LptC from Aequoribacter fuscus is the periplasmic protein of the ABC transporter that exports lipopolysaccharide. The binding site lies mostly on its strands, where Met97 and Val115 offer nonpolar surface among polar residues such as Asn79, Gln113 and Gln155 and the charged Glu64 and Arg98.

Target sequence: MTRKRIQTIVLCVAAAIAWQFYDDIDMRDAPPELPRDMLQTYLKNSETVRFDTNGQAKDSVGAEEIRYFTGVARGELTNASISRTLTLSESWSASAMRGTVFEDNQTVELQGQVVLNHDSNDIQLTTDRLRLDLVKDIASTDAIVTLAHHGATTQSEGLTADLKQQSFHFTHKVTSVYAPLEP

Starting antibody Fv: VH: EVQLVESGGGLVQPGGSLRLSCAASGFTVRKYQMHWVRQAPGKGLEWVASINPEYDVSSYADSVKGRFTISADTSKNTAYLQMNSLRAEDTAVYYCARVGPYGPPVSEEEREKYRHYWGQGTLVTVSS VL: DIQMTQSPSSLSASVGDRVTITCRASQSKVYELAWYQQKPGKAPKLLIYSATTLQSGVPSRFSGSRSGTDFTLTISSLQPEDFATYYCQQRFLLRSTFGQGTKVEIK

The two are predicted to dock like this:
């Protein structure tokens, strides 16, 4: 069984050790530099805020742990939370057990007990995986997803949501249930 | 049927260590958040630690961070709490719990995974 | 962490009374709010989850509500078996906090 999960610190140490002991590594093609996917920044219990051109907070990214890999412009987060202000009165926030931020295309992939809230509309979306396109403010998943709003619950396999326009397209096997009238 | 059985409690001196076990049956531990919650004699409930075994992600209360470690062995369907550097204020009954997903269930068929189950607790006494 | 301020800390009531217990969260980031009942020497028993959803087997006299950061447990007509201590619990990601508890005693 191959371990497919790359743990940033373990990978960095393993790469350094492999460099030392492998005679078949081409020393001229692999200079004594850290690998491109080496951990470059480690943050704990952090929150990063990005401001718009008017000096107002627009994006917030928080996590219990952030591992940033500068060479590939990728951030890996645990106990992650992300929020964005859409208008003065509208914002959304999302959280998950794990997140990956891809700075090059401004996308985020969330995994594990994903919760997305649209604060002004009392909308809560839950799923196992969620992709966020921060350029278009689009959330999407091909996993089972549940959306709760004012006592109504809708479940489907797959969803695409435009968070600016507040439109939600449920893809397959759509089921809707109003809140239980009696427990 | 779902059951959680804690074990490993006992009397220990300050600075000592104990490992608590929470053996689960009737469900797969990997699929649920598992919590440790403690209650000191005559006091309220205090969350201690949580784990999502599927993603191997954990969180700890500030009062125990650095001293306690939560883990899960999915092959044994068991969660653990390793308690090091124990202090008198750690004296409590320790409960293991399985907690449900967020949000309400979509159907009656799914209600079972939203149920919370608690063990009966195991006593840890830290005293000289 | 999100603090849960539970009130009152204790109350005295008679059978048949309407009882209200409140928890106030320090932040709006509450993914899950649960209410528990605990009797001496027993593990807590879940009454309500998702702030308003009644757990199976729990009498309908128990209800929960939410208004912003204020969460309320109501017992519409107190019964003899309801004299116990009640706790709220919030969850956010893998973190959690409990309210301080409310002891409901016979008047």

Residues are numbered sequentially along each chain. Every structure and binding outcome here is a computed prediction, untested by experiment. Each mutant is built on the baseline, the best design so far, and compared with it.

## Mutant 1: heavy-chain N52F, light-chain Y31K

In a word, the prediction for heavy-chain N52F with light-chain Y31K is better. In CDR-H2, Asn52 rests against target Met97; the broader Phe52 keeps this contact and also reaches target Gln113. In CDR-L1, Tyr31 hydrogen-bonds to target Ser95 and lies against Val115, whereas Lys31 finds no steady partner. Light-chain Phe92 now covers target Ser95, and heavy-chain Tyr102 meets target Gln113. An aromatic ring beside methionine is a plausible source of the gain, though the two effects cannot be separated. Both replacements enter the baseline.

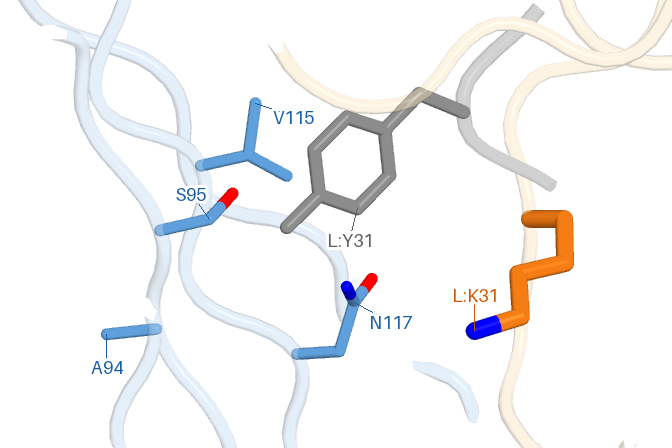
Light-chain Y31K near target Ser95, Val115 and Asn117, with the old side chain gray, the new one orange and target residues blue. These views use one predicted model apiece and draw its polar contacts as dashes; the description keeps to bonds found in a majority of the models.

## Mutant 2: heavy-chain Y55K and R111T, light-chain L94S

Taken as a whole, the mutant with heavy-chain Y55K and R111T and light-chain L94S is expected to bind far less tightly than the baseline. In the baseline, heavy-chain Tyr55 lies against target Met97, Arg98, Gln111 and Gly112, with a backbone hydrogen bond to Arg98. Heavy-chain Arg111 meets target Leu181 and Glu182, and light-chain Leu94 touches target Met97. The mutant cannot be placed reliably on the target. Lost packing, and a positive charge brought near target Arg98, are possible causes. The baseline stands.

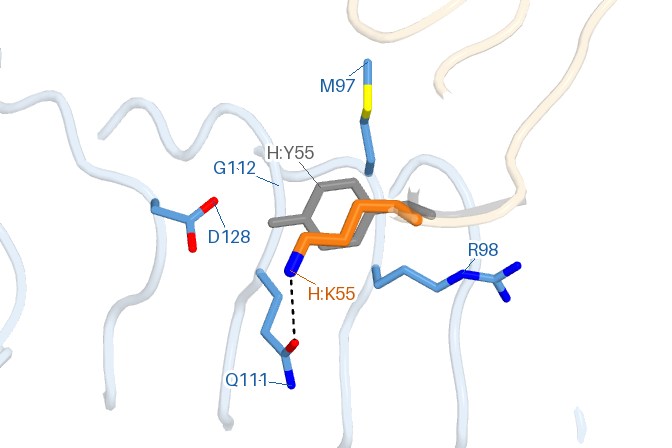
Heavy-chain Y55K beside target Met97, Arg98, Gln111 and Gly112.

## Mutant 3: heavy-chain V57W and S59T, light-chain R95K

With heavy-chain V57W and S59T and light-chain R95K, predicted affinity falls sharply. Heavy-chain Val57 sits against target Thr78, Met97 and Arg98, and heavy-chain Ser59 hydrogen-bonds to target Glu64 and Asn79. Light-chain Arg95 only grazes target Glu64. No dependable complex emerges for the mutant. Tryptophan may be too large for the space valine fills, although threonine's extra methyl could also disturb the hydrogen bonds. All three replacements are discarded.

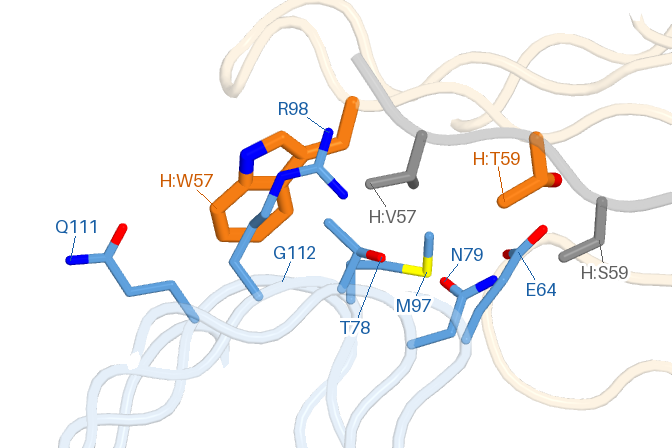
Heavy-chain V57W and S59T near target Glu64, Thr78, Asn79, Met97 and Arg98.

## Mutant 4: light-chain L93G and L94D

The binder bearing light-chain L93G and L94D is predicted to hold the target far worse than the baseline. In CDR-L3, Leu93 covers target Asn79, Ser95 and Ala96, while glycine keeps only glancing contacts. Asp94 gives up leucine's contact with target Met97 and hydrogen-bonds to Asn79, but brings its negative charge close to target Glu64. Heavy-chain Gln33 and Ser59 also lose hydrogen bonds, to target Gln113 and Asn79 respectively. Lost nonpolar surface and charge repulsion probably both contribute, and neither replacement is kept.

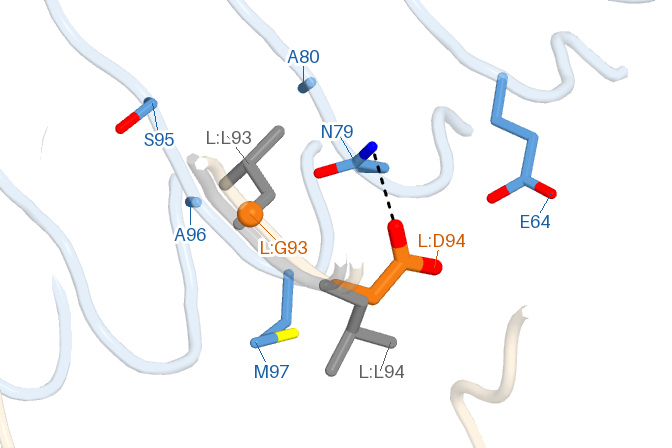
Light-chain L93G and L94D near target Glu64, Asn79, Ser95 and Met97.

## Mutant 5: light-chain K29F and L93V

Light-chain K29F with L93V is best summed up as neutral in the prediction. Neither lysine nor phenylalanine at position 29 engages the target steadily. Val93 keeps leucine's contact with target Asn79 and exchanges Ser95 and Ala96 for Met97. A shorter side chain that remains hydrophobic seems sufficient here. The baseline is unchanged.

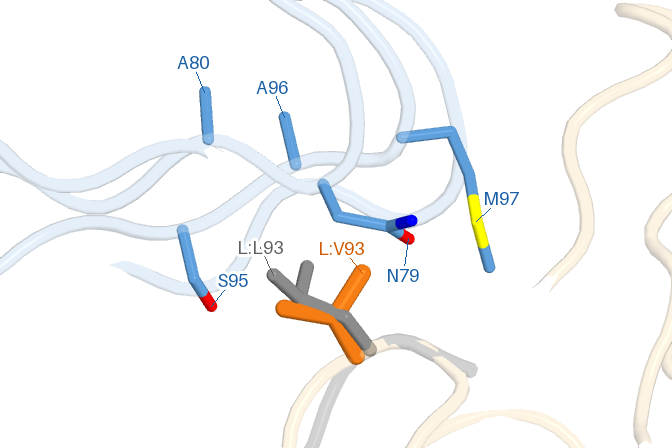
Light-chain L93V beside target Asn79, Ser95, Ala96 and Met97.

## Mutant 6: heavy-chain Y55T, light-chain L93D

The mutant combining heavy-chain Y55T and light-chain L93D is expected to bind much more weakly than the baseline. Its position on the target is uncertain, so only the old contacts offer clues. Threonine is probably too short to span target Met97, Arg98, Gln111 and Gly112 as tyrosine does. Aspartate places a charge where leucine packs against uncharged target residues. Either could explain the loss, and both are dropped.

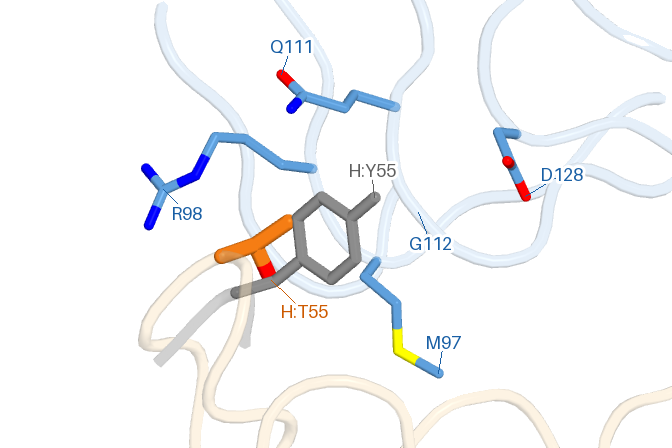
Heavy-chain Y55T near target Met97, Arg98, Gln111 and Gly112.

## Mutant 7: heavy-chain P101S and V106I, light-chain S56Y

With heavy-chain P101S and V106I and light-chain S56Y, predicted affinity improves. In CDR-H3, Val106 touches target Thr146 and Gln155. Ile106, one carbon larger, leaves Thr146 but spreads over target Thr153, Thr154, Gln155, Thr175 and Val177, whose methyl and methylene groups suit a hydrophobic partner. Heavy-chain Ser101, like the proline before it, only brushes target Gln113, and light-chain Tyr56 has no lasting contact. The wider reach of isoleucine is thus the likeliest explanation, though it is not tested alone. All three replacements are carried forward.

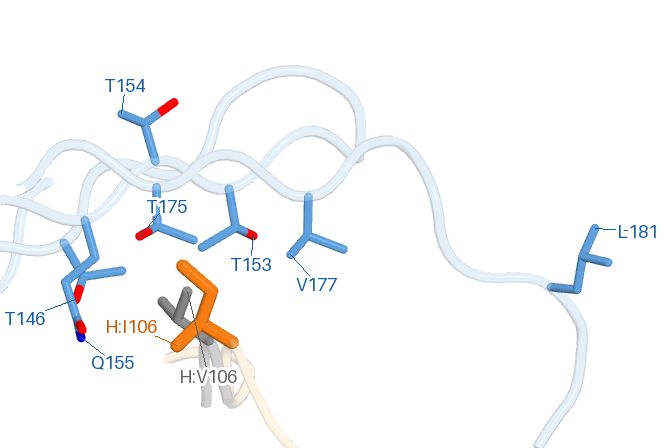
Heavy-chain V106I over target Thr153, Thr154, Gln155, Thr175 and Val177.

## Mutant 8: heavy-chain F52I and Y102F

The binder bearing heavy-chain F52I and Y102F is modelled as gripping the target far less well than the baseline. Phe52 lies against target Met97 and Gln113, and Tyr102 against target Gln113 and Val115. The mutant yields no trustworthy binding arrangement. Branched isoleucine may fit poorly where a flat ring lies, while Y102F removes only a hydroxyl with no identified hydrogen bond to the target. The contacts do not account for so large a loss. The baseline is retained.

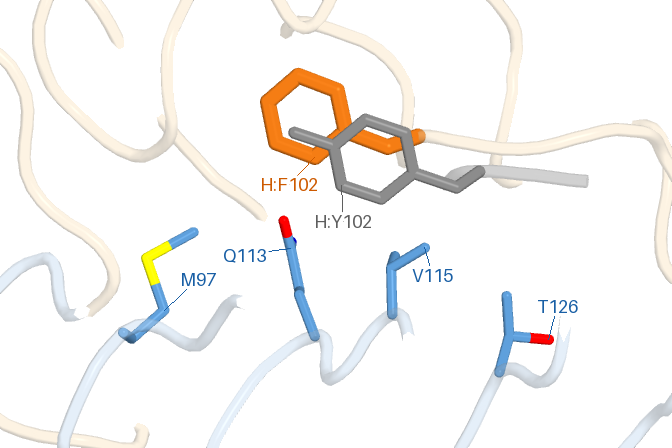
Heavy-chain Y102F near target Met97, Gln113 and Val115.

## Mutant 9: heavy-chain Y102P, light-chain L93V

For heavy-chain Y102P with light-chain L93V, the computed verdict is better. Pro102 preserves tyrosine's contacts with target Gln113 and Val115, and its ring may stiffen CDR-H3. Val93 keeps target Asn79 and Met97 but releases Ser95 and Ala96. Nearby, heavy-chain Gln33 gains contact with target Met97, while heavy-chain Ser59 loses its hydrogen bond to target Asn79. Because L93V appears in the neutral mutant 5, proline is the more probable contributor, although the backgrounds differ. Both replacements join the baseline.

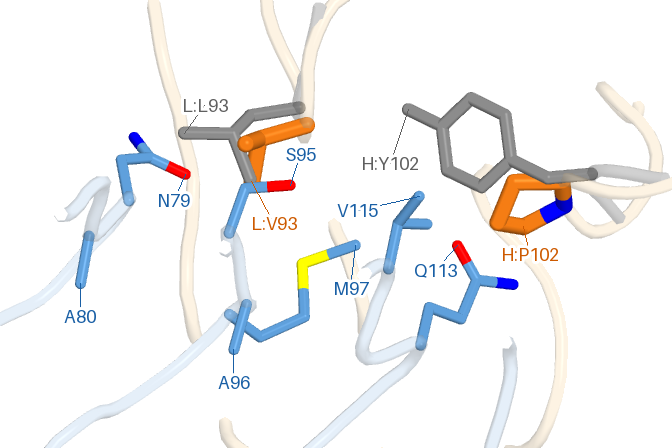
Light-chain L93V and heavy-chain Y102P with target Asn79, Met97, Gln113 and Val115.

## Mutant 10: heavy-chain G103P and I106F

Taken together, heavy-chain G103P and I106F are expected to leave binding far weaker than in the baseline. Gly103 hardly meets target Gln124 and Thr126, whereas Ile106 rests on target Thr153, Gln155 and Val177. The mutant has no reliable placement. Glycine permits backbone angles that proline forbids, so the loop may be distorted; this pair cannot show whether the larger phenylalanine matters too. Neither is adopted.

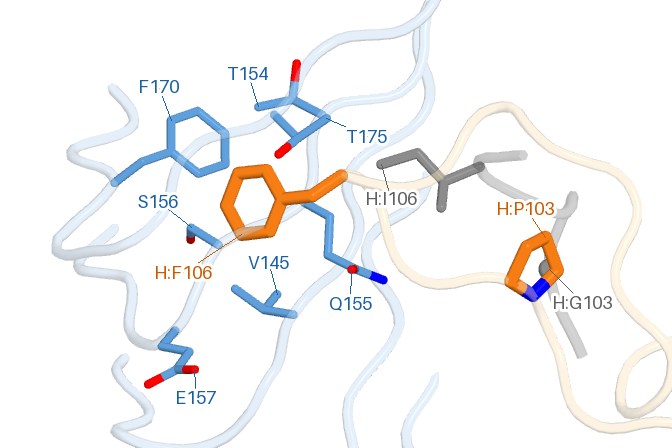
Heavy-chain I106F and G103P, laid onto the earlier design's pose, near target Thr154, Gln155 and Thr175.

## Mutant 11: heavy-chain S101P, light-chain K29F

With heavy-chain S101P and light-chain K29F, predicted affinity is roughly maintained. In the current baseline, Ser101 hydrogen-bonds to target Gln113. Proline packs against that residue instead, apparently an even exchange. Light-chain position 29 again has no steady contact with either side chain. The baseline stays as it is.

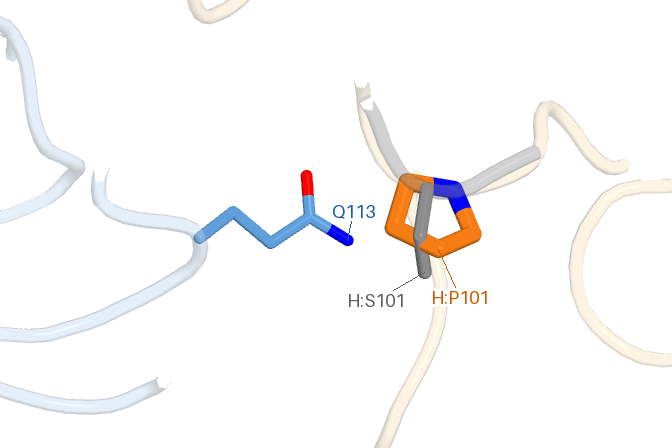
Heavy-chain S101P beside target Gln113.

## Mutant 12: heavy-chain S101P and P102N

The binder bearing heavy-chain S101P and P102N is predicted to hold the target worse than the baseline. Pro101 loses serine's hydrogen bond and only skims target Gln113. Asn102 makes a backbone hydrogen bond to that residue but forfeits proline's packing on it and on target Val115. Heavy-chain Pro104 also parts from target Ala148. Since mutant 11 tolerates S101P, the loss of a nonpolar ring at position 102 is the likelier cause. Both replacements are set aside.

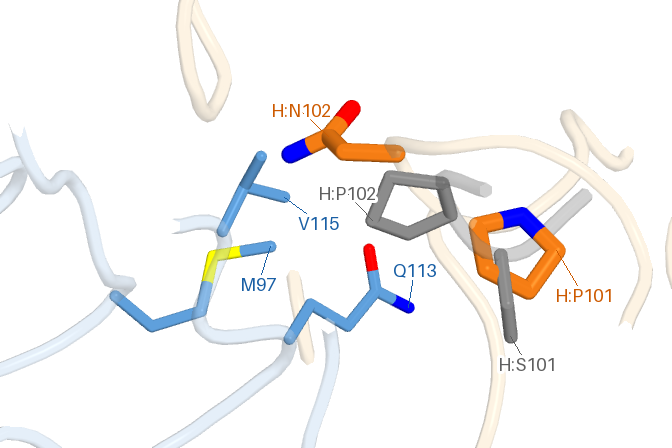
Heavy-chain P102N and S101P near target Met97, Gln113 and Val115.

## Mutant 13: heavy-chain F52M and D56E

In a word, heavy-chain F52M with D56E is predicted to be neutral. Met52 keeps phenylalanine's contact with target Met97 but not Gln113. Glu56 forms a backbone hydrogen bond to target Arg98, which aspartate scarcely touches, and heavy-chain Tyr55 regains contact with target Met97. These changes may offset one another, and flexible methionine may fit where the isoleucine of mutant 8 might not. The baseline remains.

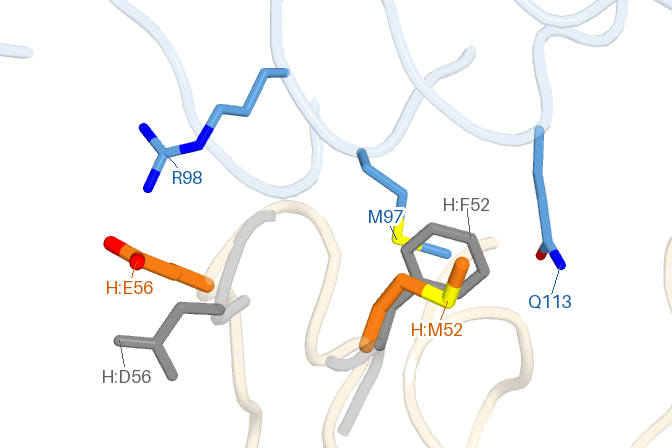
Heavy-chain F52M and D56E near target Met97, Arg98 and Gln113.

## Mutant 14: heavy-chain I106F and E110D

As a whole, the mutant with heavy-chain I106F and E110D is expected to bind about as tightly as the baseline. Phe106 retains isoleucine's contacts and adds target Thr146, Thr154 and Thr175. The shorter Asp110 loses glutamate's hydrogen bond to target Gln155, which may cancel any gain. Phenylalanine can evidently be accommodated, pointing to G103P as the main problem in mutant 10. Neither replacement is retained.

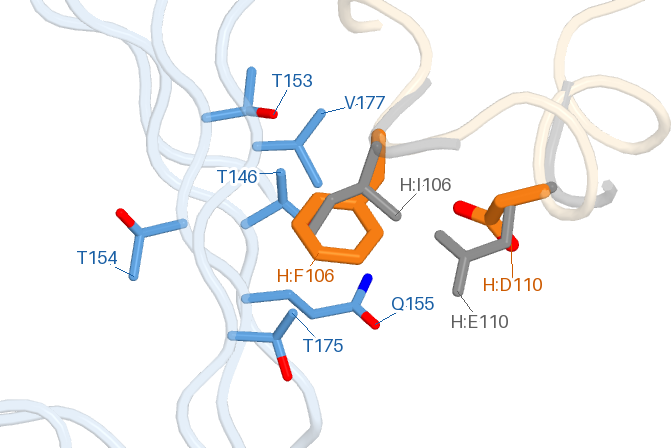
Heavy-chain I106F and E110D near target Thr153, Gln155, Thr175 and Val177.

## The resulting design

Mutant 9 is the best design overall, with a confidently modelled interface and far better predicted binding than the start. It carries heavy-chain N52F, P101S, Y102P and V106I, and light-chain Y31K, S56Y and L93V.

Final sequence: VH: EVQLVESGGGLVQPGGSLRLSCAASGFTVRKYQMHWVRQAPGKGLEWVASIFPEYDVSSYADSVKGRFTISADTSKNTAYLQMNSLRAEDTAVYYCARVGSPGPPISEEEREKYRHYWGQGTLVTVSS VL: DIQMTQSPSSLSASVGDRVTITCRASQSKVKELAWYQQKPGKAPKLLIYSATTLQYGVPSRFSGSRSGTDFTLTISSLQPEDFATYYCQQRFVLRSTFGQGTKVEIK

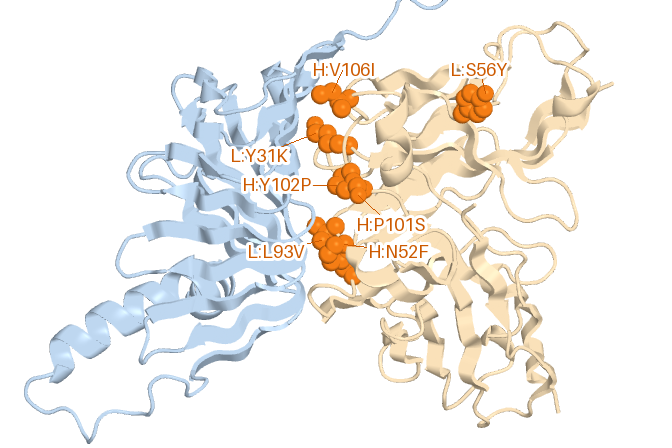
The whole final complex, with the target pale blue, the binder pale orange and side chains that differ from the start as orange spheres.

The predictions favor hydrophobic cover around target Met97: phenylalanine or methionine at heavy-chain 52, valine at heavy-chain 57, valine or leucine at light-chain 93, and leucine at light-chain 94. They also favor keeping heavy-chain Tyr55 against target Arg98, Gln111 and Gly112. In CDR-H3, proline at 102 suits target Gln113 and Val115, and isoleucine or phenylalanine at 106 suits the surface around target Gln155 and Val177.

Polar contacts complete the modelled interface. Heavy-chain Gln33 and Ser101 hydrogen-bond to target Gln113, heavy-chain Ser59 to target Glu64, and heavy-chain Glu110 to target Gln155. Light-chain Lys31, at first without a steady partner, forms a salt bridge with target Asp119, as light-chain Arg66 does with target Asp122.

The predictions disfavor glycine, polar or acidic residues in place of light-chain Leu93 and Leu94, especially negative charge near target Glu64. In the heavy chain, they caution against lysine or threonine at 55, tryptophan at 57, asparagine at 102, proline at 103, and isoleucine at 52 paired with phenylalanine at 102. Each of these warnings is an inference from mutants carrying more than one replacement.